# Swapping side chains on a minibinder for Cys-tRNA(Pro)/Cys-tRNA(Cys) deacylase

The target is a Cys-tRNA(Pro)/Cys-tRNA(Cys) deacylase from Chloroflexota, a member of an enzyme family that removes cysteine from charged tRNAs. The site is a patch of helices and loops where alanines and other nonpolar residues lie among charged side chains.

Target sequence: MPPSKPPAVRLLEARKVPHRLIRFDPAIRSAVDVAREAGVEPARVLKTLVLEPEPPQRKPVLLMVPATIEVDLKQLAAVLGLKRLRMARHADAERMTGLEVGGISALALAGKGFPALVDAAALRHATVFVSAGVRGADIELAPADLVAVTGARAVDLRPGTSAE

The starting minibinder, 90 residues long: MNEKLKEFLKALKEFRKIAKEIEDEEMRNIVIGIINFYIRALEEEKGKDDELMKNILKNIKSLLKYLKKVDKKIYKKLKKIFKKLEKILQ

A model of the two together, with the target as the first chain:
């Protein structure tokens, strides 16, 4: 139904990017819980972190990582040549992106000047899930399409505990 | 399987070499970054996972779609290598 079309879906349709919209209870806020509800491998569901670099930049950095990963921000800052990165507080993340926490989406923000990063491990999959820009909706799409649409730089973050 | 993996990796390294010629810096960086990751991931798994090679093909096909719009000359060269990759997995 057009009135409930999430922002990211409008973008993907306009660019003719293959994708599938899934909907779930909007009260579900964690990517791990989305994976459980959708019956998909948690490593395929990406959360989007809003990071504030030092020295300050006009836009925060969006980082897409698998739901199961805790990010070492010191390590990431060093990889990026930054003095420091810190997690934006929820209220600040919402103010800076115009999106609600739990629905923050690099797809919905594509073309709006936000630097984007993605954990390279996501590229191992045929498809991944990311927020559609609103709570209760995710988009399944190929990681290569995600990177091309968002302009995300793939960063080689060691998944914390992958043994194999 | 090891022979299939060796051929697939060789073709990916050829793909990377040609991708370095992409004129558009942003597209070049995207393609090279993704291919570098795939080569490393396959080398670490040592051929245990045909699923990864199949996923790589799907994602390279997607990348070629964007490259066609940005650099048709390099696209044509890379499409030939993509067809080699497909045949290796048949």
């Amino acid at each position: 139904m057009p009135p409930s079309k999430p922002p990211a879906v409008r973008l993907l349709e306009a660019r003719k990017v293959p994708h599938r919209l899934i909907r779930f209870d909007p009260a579900i806020r964690s990517a791990v819980d989305v994976a459980r509800e959708a019956g998909v491998e948690p490593a395929r569901v990406l959360k989007t972190l809003v990071l504030e670099p030092e020295p300050p930049q006009r836009k925060p950095v969006l980082l897409m990582v698998p739901a199961t990963i805790e990010v070492d921000l010191k390590q990431l800052a060093a990889v990026l040549g930054l003095k420091r990165l810190r997690m934006a507080r929820h209220a600040d993340a919402e103010r800076m992106t115009g999106l609600e926490v739990g629905g923050i989406s690099a797809l919905a923000l594509a073309g709006k000047g936000f630097p984007a990063l993605v954990d390279a491990a996501a590229l191992r999959h045929a498809t991944v899930f990311v927020s559609a820009g609103v709570r209760g909706a995710d988009i399944e799409l190929a990681p290569a399409d995600l990177v091309a649409v968002t302009g995300a730089r793939a960063v080689d973050l060691r998944p914390g505990t992958s043994a194999e | 399987m090891n022979e299939k993996l060796k051929e697939f990796l060789k073709a990916l390294k050829e793909f990377r070499k040609i991708a370095k010629e992409i004129e558009d810096e942003e597209m070049r960086n995207i393609v090279i970054g993704i291919i570098n990751f795939y080569i490393r991931a396959l080398e670490e798994e040592k051929g245990k996972d045909d699923e990864l090679m199949k996923n790589i093909l799907k994602n390279i096909k997607s990348l070629l779609k964007y490259l066609k719009k940005v650099d048709k000359k390099i696209y044509k060269k890379l499409k030939k290598i993509f067809k080699k990759l497909e045949k290796i997995l048949q």

Every structure and binding outcome here is a computational prediction, and none comes from an experiment. Each trial makes one swap in the binder and is compared with the baseline, the best design up to that point.

## E45V

E45V is predicted to impair binding severely. The glutamate, in a binder loop, forms a salt bridge with the target's R124, while valine finds no lasting contact. Losing that charge pair is the likely cost, and the starting design remains the baseline.

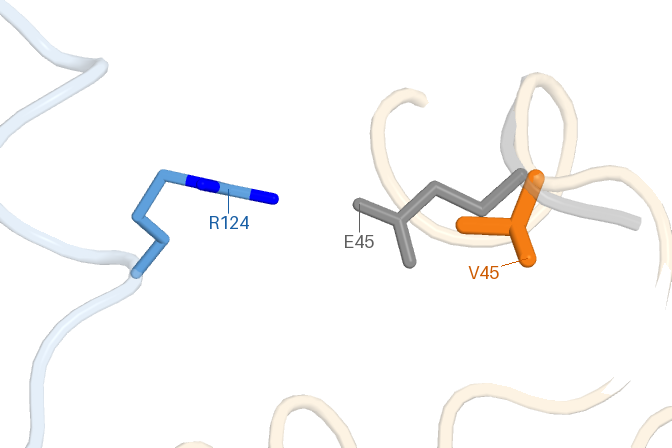
E45V beside target R124, with the old side chain in gray, the new one in orange and the target in blue. Here and below, any dashes link polar atoms that lie close in one sampled model; only those that persist from model to model count as bonds in the text.

## Y66H

Y66H, in the binder's third helix, is expected to help greatly and becomes the baseline. Tyrosine hydrogen-bonds to target D145 and rests against both D145 and A148. Histidine keeps the hydrogen bond and the A148 contact but no longer presses on D145. Elsewhere, binder R40 loses its salt bridge to target D156. A smaller ring may fit more comfortably, though the contacts alone don't explain so large a gain.

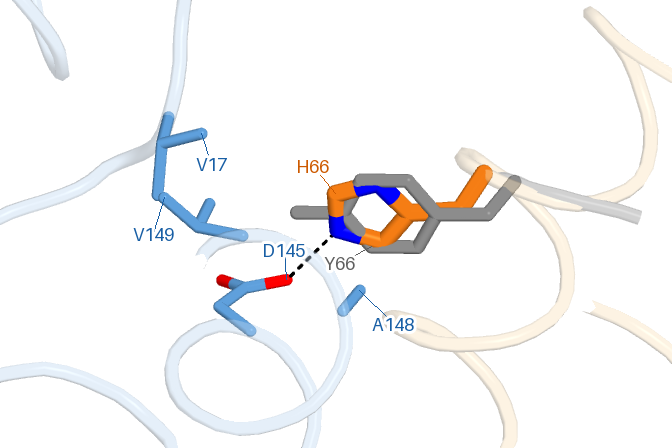
Y66H with target V17, D145, A148 and V149.

## L52R

L52R is computed to be strongly unfavorable and is dropped. Leucine, on helix 3, lies against target R124, whereas arginine makes no stable contact, plausibly because the two positive charges repel. The baseline's salt bridge between binder E44 and target R158 also disappears.

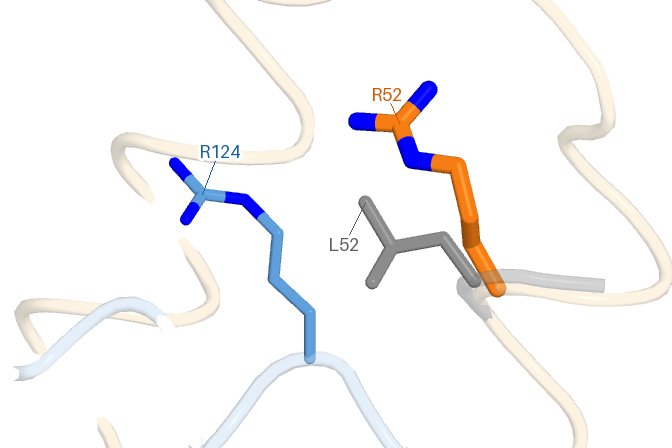
L52R next to target R124.

## S62K

S62K is expected to hurt, so serine stays. On helix 3, it only grazes target A142, A144 and D145. Lysine lies against A142 and D145 and forms a salt bridge with the latter. Binder R40 also regains its bridge to target D156, but comes close to the positive R158. That repulsion, or the extra bulk at position 62, may outweigh the added contacts.

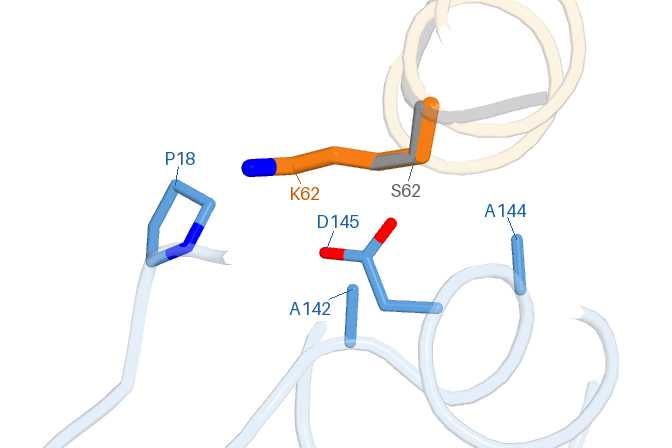
S62K with target P18, A142, A144 and D145.

## N59Y

N59Y is predicted to impair binding sharply and is discarded. From helix 3, asparagine hydrogen-bonds to the backbone of target H125 and A144 and nestles against P143 and A144. With tyrosine, the binder cannot be placed reliably on the target. A large ring probably cannot reproduce the compact amide's fit against the backbone.

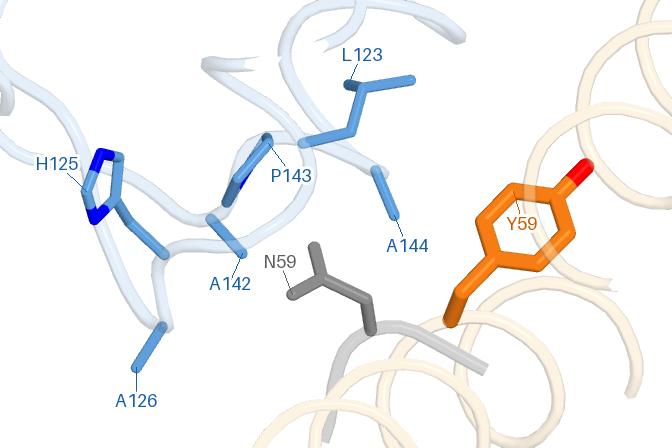
N59Y among target L123, H125, A126, A142, P143 and A144.

## S62G

S62G is computed to be unfavorable, leaving the baseline as it is. Serine's light touches on target A142, A144 and D145 shrink to a faint one on D145. Glycine also tends to destabilize helices, which may contribute. Since lysine fares worse too, the position seems to suit a small side chain.

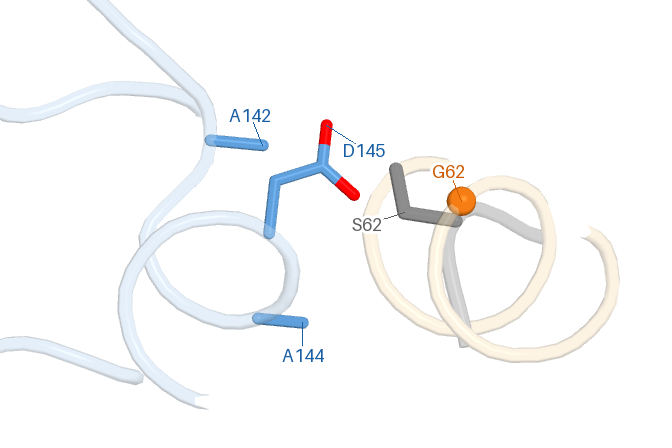
S62G near target A142, A144 and D145.

## N59L

N59L is expected to hurt badly and is not kept. Leucine is close to asparagine in size, but its side chain cannot hydrogen-bond to the backbone of target H125 and A144. No trustworthy model of the complex emerges, suggesting that a similar size is not enough without the polar amide.

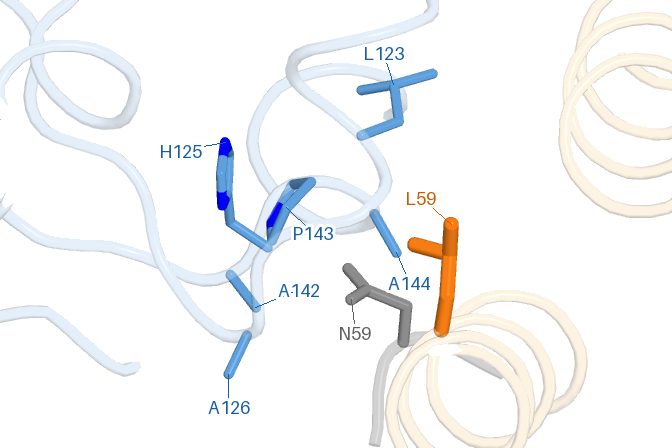
N59L with target residues including H125, P143 and A144.

## E44P

E44P is predicted to impair binding, so glutamate remains. This helix 2 residue pairs with target R158, while proline holds no consistent contact. Its binder neighbor E45 also loses the salt bridge to target R124. Proline removes a charge and may distort the local backbone, which would account for both losses.

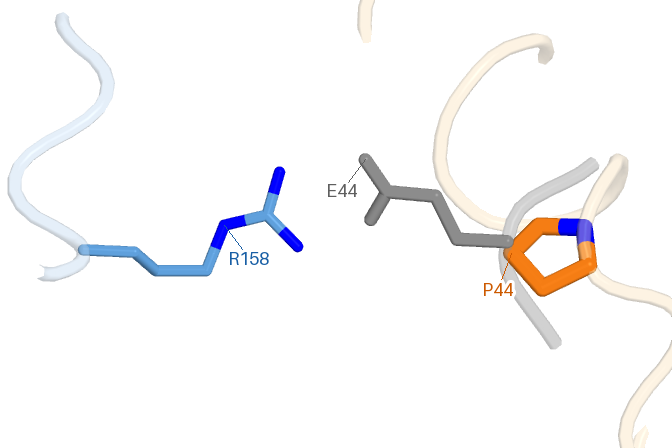
E44P beside target R158.

## I34Y

I34Y is computed to be highly unfavorable and is set aside. Isoleucine, on helix 2, sits against the nonpolar target residues L123, A144 and V147. Tyrosine keeps all three and adds hydrogen bonds to the backbone of P143 and A144, so the contacts don't explain the result. One possibility is that fitting in the longer ring strains the interface.

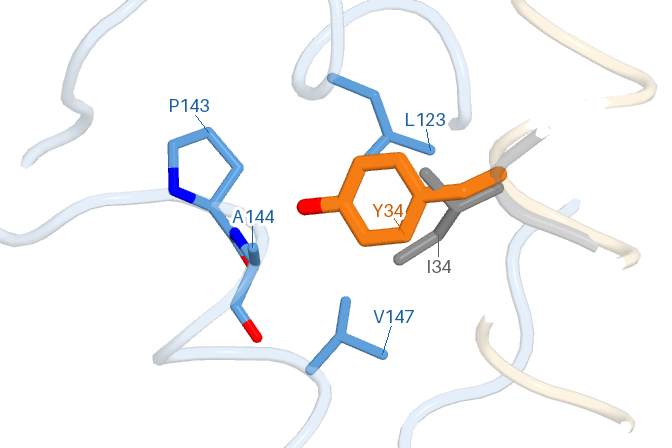
I34Y with target L123, P143, A144 and V147.

## L63M

Although chemically modest, L63M is expected to hurt a great deal, and leucine stays. From helix 3, leucine rests on target A144, which methionine only skims. The branched side chain probably covers this small nonpolar surface better than a flexible, unbranched one.

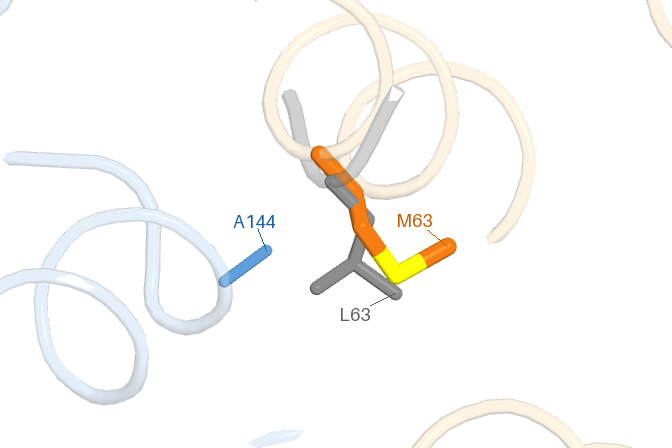
L63M next to target A144.

## K65R

K65R is predicted to improve binding and joins Y66H in the baseline. The helix 3 lysine pairs with target D145 in the starting design, but with Y66H in place it merely brushes target P18. Arginine settles against P18 and forms a salt bridge with D145, while binder S62 gains a hydrogen bond to the same aspartate. Arginine's reach and broad charged tip seem to let it engage both target residues at once.

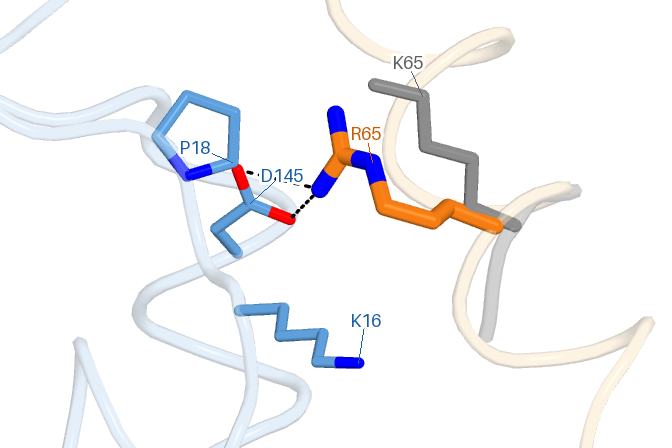
K65R with target K16, P18 and D145.

## F37N

F37N is computed to be roughly neutral and is not adopted. Phenylalanine, on helix 2, covers target A120, L123 and R124, while asparagine retains only L123. Binder I34 also loses its L123 contact. New interactions may compensate: binder I30 meets target A148, and binder A41 and E44 engage target R124 through packing and a salt bridge, respectively.

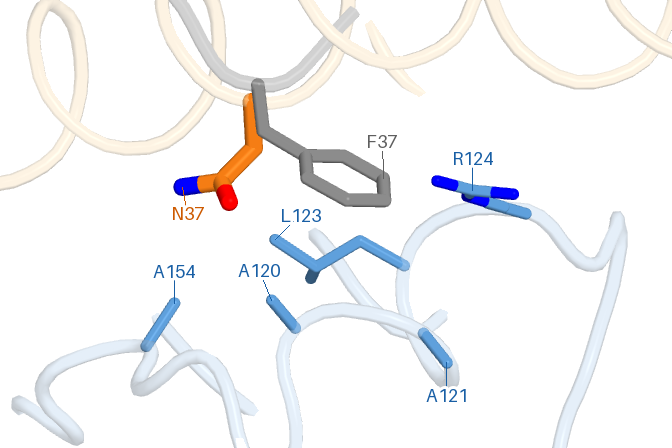
F37N with target A120, A121, L123, R124 and A154.

## N59V

N59V is predicted to impair binding drastically, so asparagine is retained. As with tyrosine and leucine, the binder's placement becomes too uncertain to read new contacts from it. All three swaps remove the amide that bonds to the backbone of target H125 and A144, making that loss the likeliest shared cause.

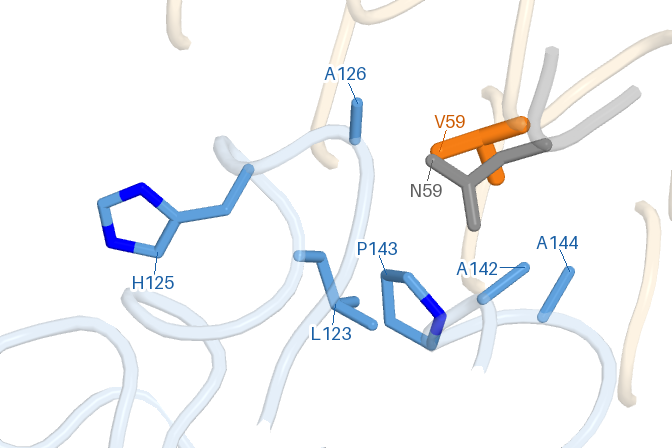
N59V with target residues including H125, P143 and A144.

## D49N

D49N is expected to make little difference, and the baseline keeps aspartate. Neither residue at this binder loop position holds a contact with the target, which is probably why removing the charge matters so little.

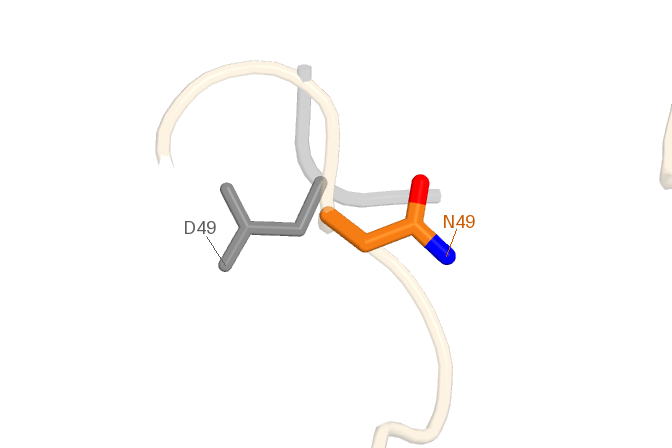
D49N on the binder, with no target residue close enough to draw.

## H66L

H66L is predicted to leave binding about the same, so histidine stays. Leucine gives up the hydrogen bond to target D145 and only grazes D145 and A148, while binder I30 picks up a contact with A148. The hydrogen bond therefore looks dispensable. Histidine and leucine are both smaller than tyrosine, which suggests that the earlier gain comes from shedding bulk.

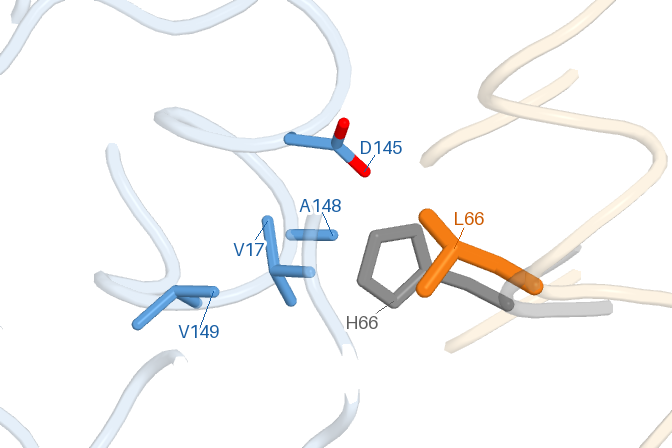
H66L with target V17, D145, A148 and V149.

## The resulting design: Y66H/K65R

The best design overall carries Y66H/K65R. It is predicted to bind far better than the starting design, and its interface is modelled with confidence.

Final sequence: MNEKLKEFLKALKEFRKIAKEIEDEEMRNIVIGIINFYIRALEEEKGKDDELMKNILKNIKSLLRHLKKVDKKIYKKLKKIFKKLEKILQ

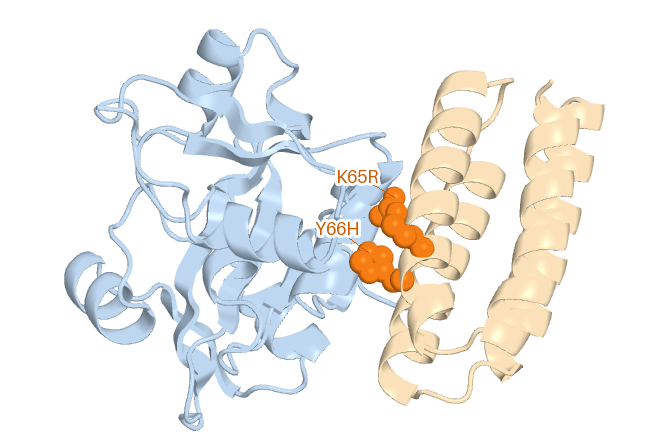
The whole final complex, with the target in pale blue, the binder in pale orange and the Y66H/K65R side chains as orange spheres.

## What this target wants from a binder

The predictions favor two binder helices that combine hydrogen bonds to the target's backbone with closely fitted nonpolar side chains. Binder position 59 calls for asparagine, whose amide reaches target H125 and A144. Binder Y38, N55 and K69 also bond to the backbone, though no trial tests them.

For packing, the predictions prefer the binder's branched aliphatic residues: I34 on target L123, A144 and V147, L52 on target R124, and L63 on target A144. Charges do best when they complement the target, with binder glutamates at 44 and 45 near its R158 and R124. Around target D145, the favored binder set is serine at 62, arginine at 65 and something smaller than tyrosine at 66, either histidine or leucine. Binder positions 37 and 49 both tolerate asparagine.

The changes to avoid in the binder are replacing N59, or introducing tyrosine at 34, proline at 44, valine at 45, arginine at 52, lysine or glycine at 62, or methionine at 63. Extra contacts alone are a poor guide, since I34Y and S62K both add them and both are predicted to weaken binding.